The target was a bacterial cyclic pyranopterin monophosphate synthase.

Target sequence: MKADSLSPSDSFSHLDDAGRARMVRVTGKADQNRRAVAEGFLQLAPETVEKLRRQALPKGDVLTVAQVAGILGAKKTAELIPLCHLLPLHHVEVGLTPERDRIRIVAAAETVGKTGVEMEALTAVVVAALTLYDMCKAVDKGMSIEGVRLLKKEKESVGERTAS

Starting minibinder: MSPREEAEIEAIAERLRRVLAKRPIFREMLDDPSSPFNDSQVDLLAALIYRSEGPSAELESVLEDIADTLERKYARLR

Here is the predicted structure of the unmutated complex.
């Protein structure tokens, strides 16, 4: 058996050498432009999707409410995921697209900072999905939130952008 | 809901209108009762923002992010 002295720091983020949770240190890192995109889906009955298109549900424009809830949720990510750094988000966008039997949710988050924003993009998707779920649950009993995943993660050095 | 809460929600709505009105697309939409985004949506969002951020939150940054996101939404729908 080789590698019988596996380093404890090899496996998981946010653990010290004793295996205790801690936030990752970032004080020595340069600021970078950082962007992440995530997606997810709320599966619904086709008839519920049609009611959403026509805004025939009792609470009005359900899609816009969920969109804004996702934006607000992304800004609260550090309150929900305790070991994530609090980040000043420069831009959060949440798009909701009705399909035949689901709503596709796509969220993008951007910052200038020392850590990525993938958790913020994912949180935006989940909070938007939960908001849709809550608003539709009286009329649709079979919903599920599915396919939540990161689509893209980018970082770019701030001092390397071309002037134009 | 208490009168104080109602007043604070209305204050958020007024600030949201001001932030939105700096963007030409919303000046036309907010003044048109038949548009997809008008005063009814502003009032609803102000209540949602109040529940999320409270009266003493750092409101300007939140409102600018919301306005930017909605501007991109409606620009793409045109």
């Amino acid at each position: 058996m080789k590698a019988d002295s596996l380093s404890p720091s090899d496996s998981f983020s946010h653990l010290d050498d004793a295996g205790r949770a801690r936030m990752v240190r970032v004080t020595g890192k340069a600021d970078q432009n950082r962007r992440a995109v995530a997606e997810g889906f709320l599966q619904l009955a086709p008839e519920t999707v049609e009611k959403l298109r026509r805004q025939a549900l009792p609470k009005g424009d359900v899609l816009t409410v969920a969109q804004v809830a996702g934006i607000l949720g992304a800004k609260k990510t550090a309150e929900l995921i305790p070991l994530c750094h609090l980040l000043p988000l420069h831009h959060v966008e949440v798009g909701l697209t009705p399909e035949r039997d689901r709503i596709r949710i796509v969220a993008a988050a951007e910052t200038v900072g020392k850590t990525g924003v993938e958790m913020e993009a994912l949180t935006a998707v989940v909070v938007a999905a939960l908001t849709l779920y809550d608003m539709c649950k009286a009329v649709d009993k079979g919903m599920s939130i599915e396919g939540v995943r990161l689509l893209k993660k980018e970082k770019e050095s701030v001092g390397e952008r071309t002037a134009s | 809901m208490s009168p104080r809460e109602e007043a604070e929600i209305e204050a958020i709505a007024e600030r949201l209108r001001r932030v939105l009105a700096k963007r030409p697309i919303f000046r036309e939409m907010l003044d048109d009762p038949s548009s997809p985004f008008n005063d009814s949506q502003v009032d609803l969002l102000a209540a949602l923002i109040y529940r999320s951020e409270g009266p003493s939150a750092e409101l300007e940054s939140v409102l600018e992010d919301i306005a930017d996101t909605l501007e991109r939404k409606y620009a793409r729908l045109r």

All structures and outcomes came from computed predictions rather than measurements.

The first trial made the binder changes Tyr50→Asp/Thr69→Ser. Tyr50, in helix 3, had no steady target contact, while Thr69, in helix 4, rested against target Ile71 and hydrogen-bonded to the target's Val92 backbone. According to the prediction, the pair made the binder far worse at holding the target. No reliable pose emerged, and neither change could be singled out. The starting design remained the parent sequence, which only an improved variant would replace.

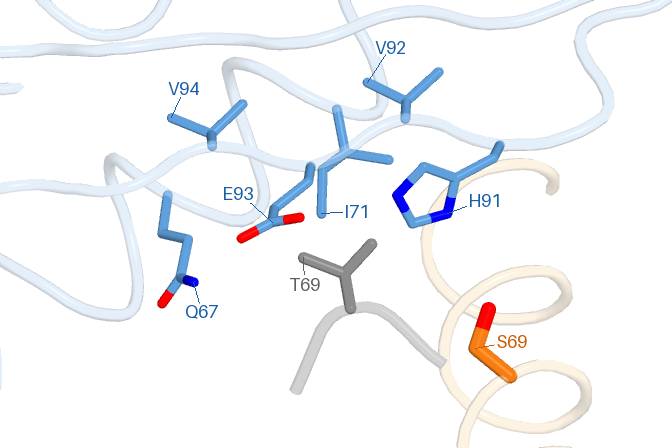
Thr69→Ser is overlaid on the parent's pose near target Ile71 and Val92, with the old side chain gray, the new one orange and target residues blue. Dashes in these pictures mark polar contacts in a single prediction; the text goes by what most predictions agree on, which may be fewer bonds.

Leu44→Lys/Leu45→His replaced helix 3 leucines, the first touching target Val65 and the second target Thr64 and Val68. Next to the parent sequence, the variant was predicted to bind far worse. It could not be placed with confidence, plausibly because charged or polar side chains suited this largely nonpolar patch poorly.

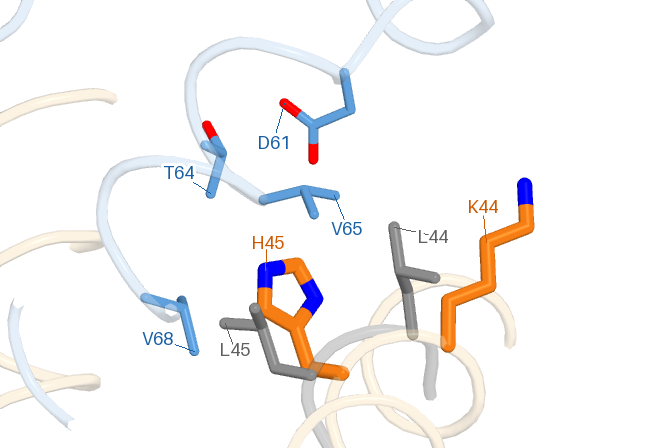
Leu44→Lys/Leu45→His is shown with target Thr64, Val65 and Val68.

Ser52→Tyr/Thr69→Ile altered helix 3's Ser52, which had a backbone hydrogen bond to target Lys76, and the threonine beside target Ile71. With these changes, the design likely ranked below the parent sequence as a binder. Its pose was uncertain, though added bulk at either site may have interfered.

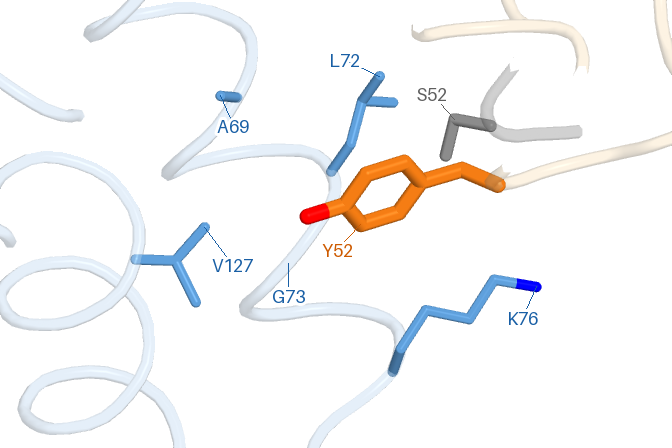
Ser52→Tyr is shown with target Leu72 and Lys76.

Thr69→Ser was then tried alone, removing a methyl group from the residue contacting target Ile71 and Val92. The target was expected to be held more tightly, and the change entered the parent sequence. Ser69 hydrogen-bonded to the target's Gln67 and Val94 backbone and touched its Glu93. The smaller side chain may have let helix 4 settle against the target's strand. This also implicated Tyr50→Asp in the first trial's loss.

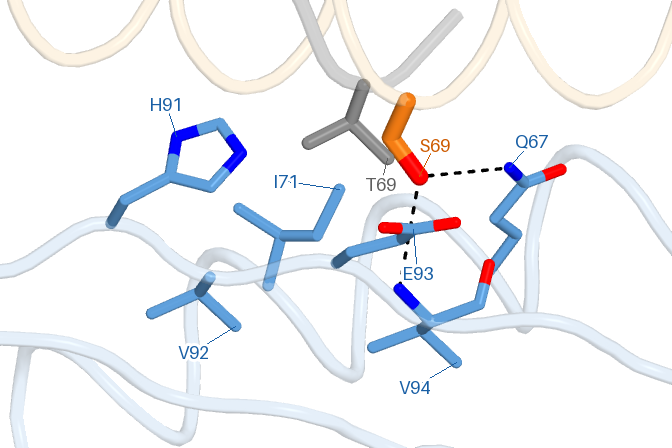
Thr69→Ser is shown with target Gln67, Glu93 and Val94.

Ile66→Lys/Leu70→Gln changed helix 4, where Ile66 lay against target Val68 and Ile71, and Leu70 grazed target Thr64 and Gln67. Predicted binding strength shrank sharply. No dependable pose was found; burying a lysine against nonpolar residues was a plausible cost, although the glutamine may have contributed.

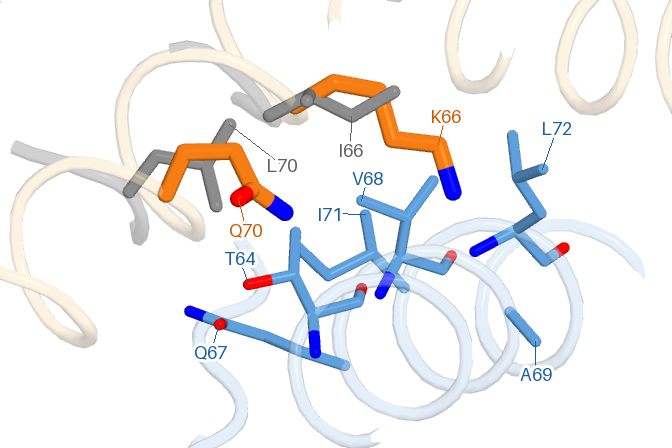
Ile66→Lys/Leu70→Gln is overlaid on the parent's pose near target Gln67, Val68 and Ile71.

Gln41→Met/Lys73→Arg replaced residues that hydrogen-bonded to the target's Lys59 backbone from helix 3 and to its Thr64 from helix 4, respectively. The pair boosted computed affinity and was kept. Met41 packed against target Asp61 and Thr64. Arg73 formed a salt bridge with target Asp61, touched target Leu63 and hydrogen-bonded to target Thr64 and Gln67. Arginine's broad guanidinium group can engage several partners, which may have helped, but methionine's share was not separated.

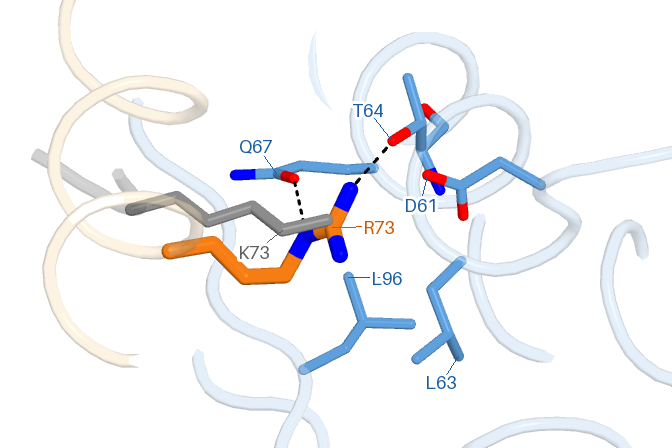
Lys73→Arg is shown with target Asp61, Thr64 and Gln67.

Asp65→Gly/Arg72→His altered helix 4 residues that formed salt bridges with target Lys75 and Glu93, respectively; Asp65 also contacted target His91 and Val92. In the prediction, the binder became worse at holding the target. Gly65 made no steady contact, and His72 hydrogen-bonded to target Glu93 without a salt bridge. Lost charge pairing probably mattered, and glycine may also have loosened the helix.

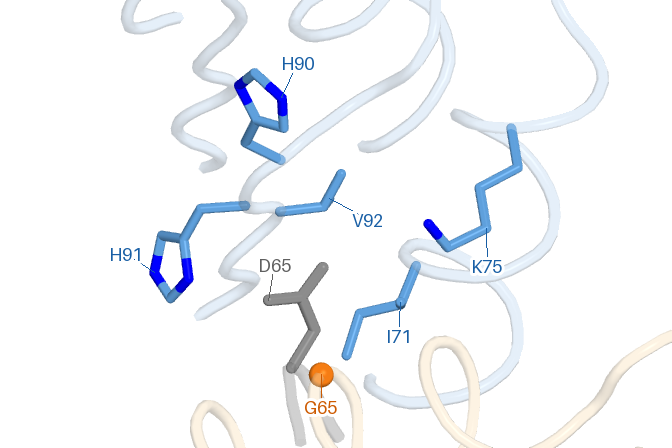
Asp65→Gly is shown with target Lys75, His91 and Val92.

Leu44→Ala shortened a side chain that by now only brushed target Val65. Compared with the parent sequence, the variant bound worse in the model. Ala44 had no steady contact, and binder Leu48 lost its packing against target Leu72, suggesting that Leu44 supported its neighbour.

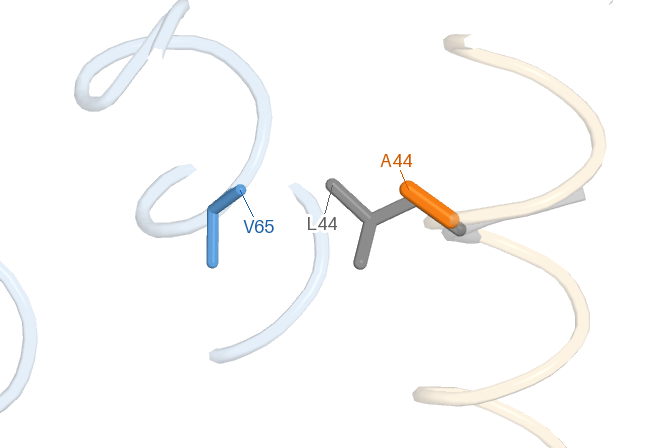
Leu44→Ala is shown with target Val65.

Ser52→Ala/Ser69→Thr changed one serine contacting target Leu72 and Lys76 and another contacting target Gln67, Glu93 and Val94. The variant's predicted binding ranked below that of the parent sequence. Ala52 kept its contacts, whereas Thr69 packed against target Gln67 and Ile71 without serine's hydrogen bonds, and binder Leu70 and Arg73 lost interactions with target Gln67. Together with the earlier single change, this pointed to threonine as the likelier cause.

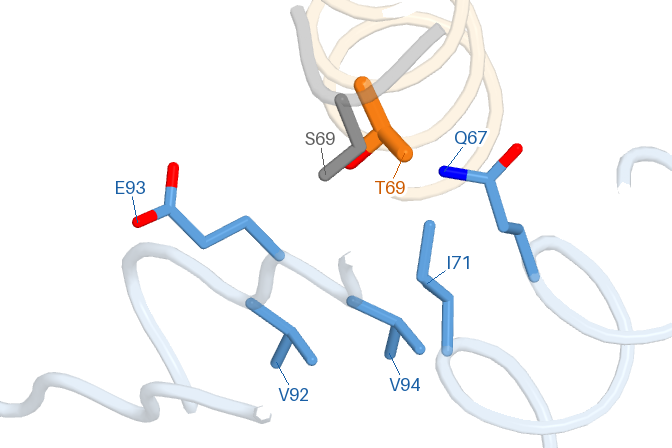
Ser69→Thr is shown with target Gln67, Ile71 and Val94.

Phe37→Arg replaced a binder loop residue that lightly touched target Thr64. With this change, the target was expected to be held more weakly. Arg37 found no steady partner, and binder Leu70 lost contact with target Gln67. The aromatic ring may have helped organize the edge of the interface.

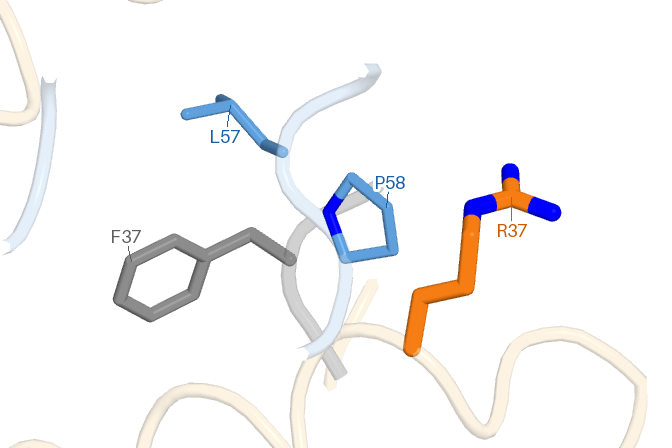
Phe37→Arg is shown near target Leu57 and Pro58, with the old binder overlaid on the new pose.

Ile49→Asp/Arg73→His changed a helix 3 residue skimming target Leu72 and the arginine engaging target Asp61, Leu63, Thor64 and Gln67. Modelled binding strength fell steeply. No trustworthy pose remained. A carboxylate beside a target leucine and histidine's shorter reach were both possible causes.

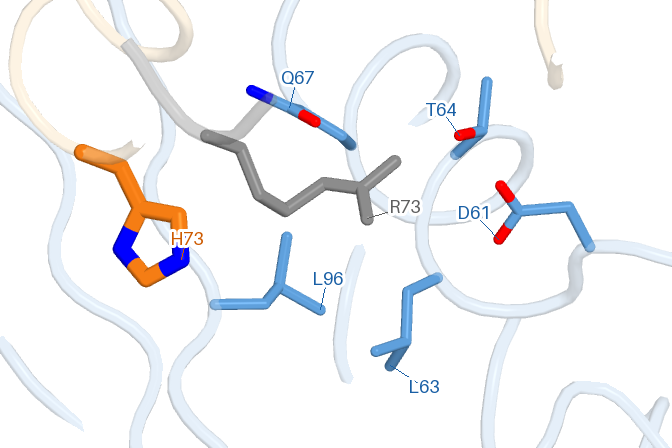
Arg73→His is overlaid on the parent's pose near target Asp61, Thr64 and Gln67.

Ser52→Val/Ser61→Ala replaced the serine beside target Leu72 and Lys76 and a helix 4 serine that scarcely reached target Lys75. The pair compromised predicted affinity. Val52 still touched both partners but lacked the backbone hydrogen bond, and Ala61 had no steady contact. Branched valine may have shifted the backbone, though its effect was not isolated.

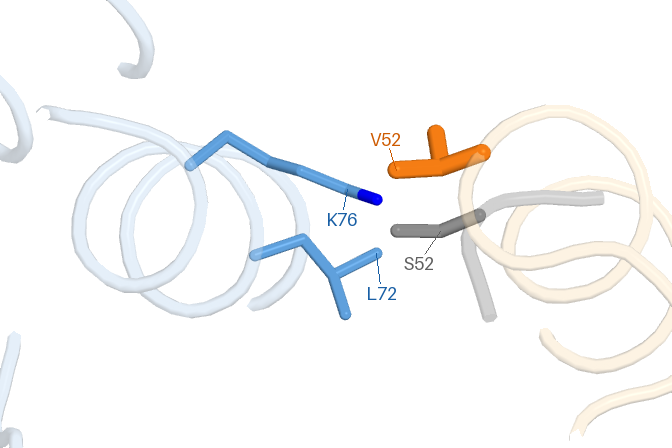
Ser52→Val is shown with target Leu72 and Lys76.

Leu48→Met/Arg76→Gln changed a helix 3 leucine resting on target Leu72 and a helix 4 arginine grazing target Leu96 and Thr97. According to the prediction, the binder held the target better, and both changes were carried forward. Met48 lay across target Val65, Val68 and Ala69, while Gln76 made no steady contact. Flexible methionine may have fitted this nonpolar surface better, though the glutamine could also have helped.

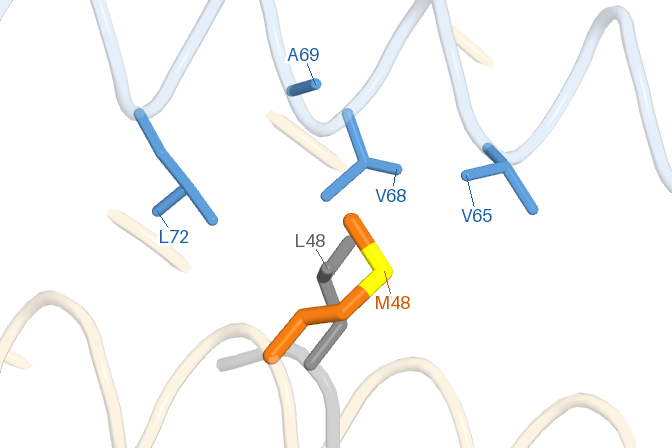
Leu48→Met is shown with target Val65, Val68, Ala69 and Leu72.

Phe37→Gln/Tyr74→Leu replaced aromatic residues that met target Thr64, the loop's Phe37 through packing and helix 4's Tyr74 through a hydrogen bond. Beside the parent sequence, the variant was predicted to bind worse. Gln37 touched target Lys59 instead, Leu74 only brushed target Leu57, and binder Leu70 lost contact with target Val68. Losing the interactions around target Thor64 was a likely reason.

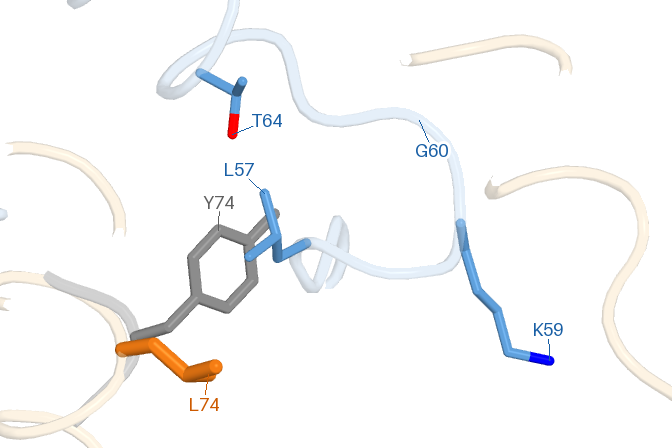
Tyr74→Leu is shown with target Leu57, Lys59 and Thr64.

Met48→Trp/Ser69→Leu enlarged the methionine covering target Val65, Val68 and Ala69 and the serine hydrogen-bonded to target Gln67 and Val94. The design's computed binding ranked far below that of the parent sequence. Its placement was unreliable, perhaps because one or both sites lacked room.

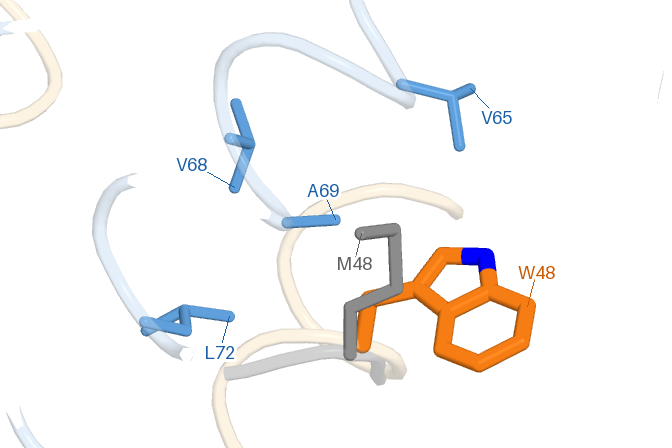
Met48→Trp is overlaid on the parent's pose near target Val65, Val68 and Ala69.

Val62→Thr/Asp68→Arg changed helix 4, where Val62 packed against target Lys75 and Asp68 hardly reached target His91. The target was expected to be held more tightly, and the pair was adopted. Thr62 kept valine's contact, while Arg68 packed against and hydrogen-bonded to target His91, which lost its hydrogen bond to binder Asp65. Arginine's reach may have helped, but this exchange did not clearly explain the gain.

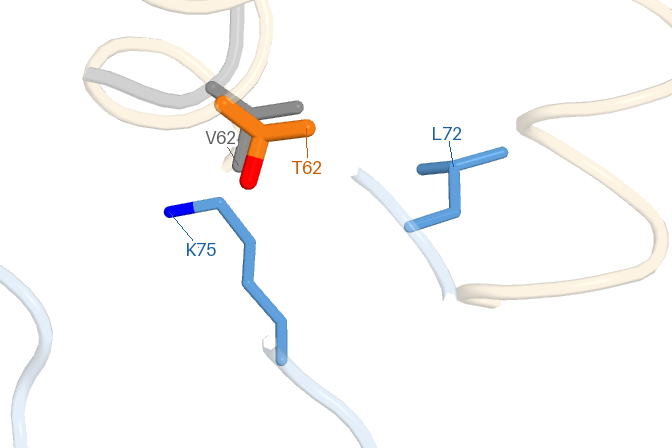
Val62→Thr is shown with target Leu72 and Lys75.

The best design carried Gln41→Met/Leu48→Met/Val62→Thr/Asp68→Arg/Thr69→Ser/Lys73→Arg/Arg76→Gln. It had a confidently modelled interface and was predicted to bind far better than the starting design.

Final sequence: MSPREEAEIEAIAERLRRVLAKRPIFREMLDDPSSPFNDSMVDLLAAMIYRSEGPSAELESTLEDIARSLERRYAQLR

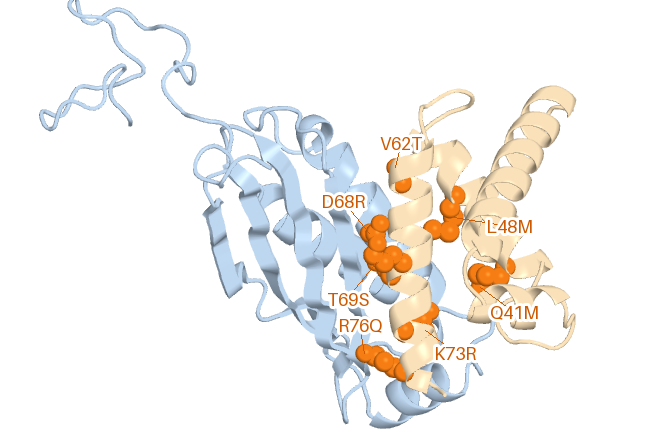
The final complex is shown with the target pale blue, the binder pale orange and side chains that differ from the start as orange spheres.

Overall, the predictions favored nonpolar side chains over the target helix bearing Val65, Val68, Ala69, Ile71 and Leu72. Binder Leu45, Met48, Ile49, Ile66 and Leu70 supplied them, with apparent support from Leu44. Binder Phe37, Met41, Arg73 and Tyr74 surrounded target Thr64 with packing and hydrogen bonds, although Arg73's salt bridge was absent from the final model.

Along the target's strand, the predictions favored small, polar serine at binder position 69, the only gain traced to a single change. Charged binder residues flanked it: Asp65 paired with target Lys75, Arg72 paired with target Glu93, and Arg68 reached target His91. Binder position 52 kept its backbone hydrogen bond to target Lys76 with a small serine or alanine.

The predictions disfavored alanine at binder position 44 and arginine at 37, despite the marginal contacts of the residues they replaced. On the less direct evidence of paired changes, they also disfavored charged or polar residues in the nonpolar face, aspartate at 50, bulky residues at 52 or 69, tryptophan at 48, and loss of the salt bridges at 65 and 72.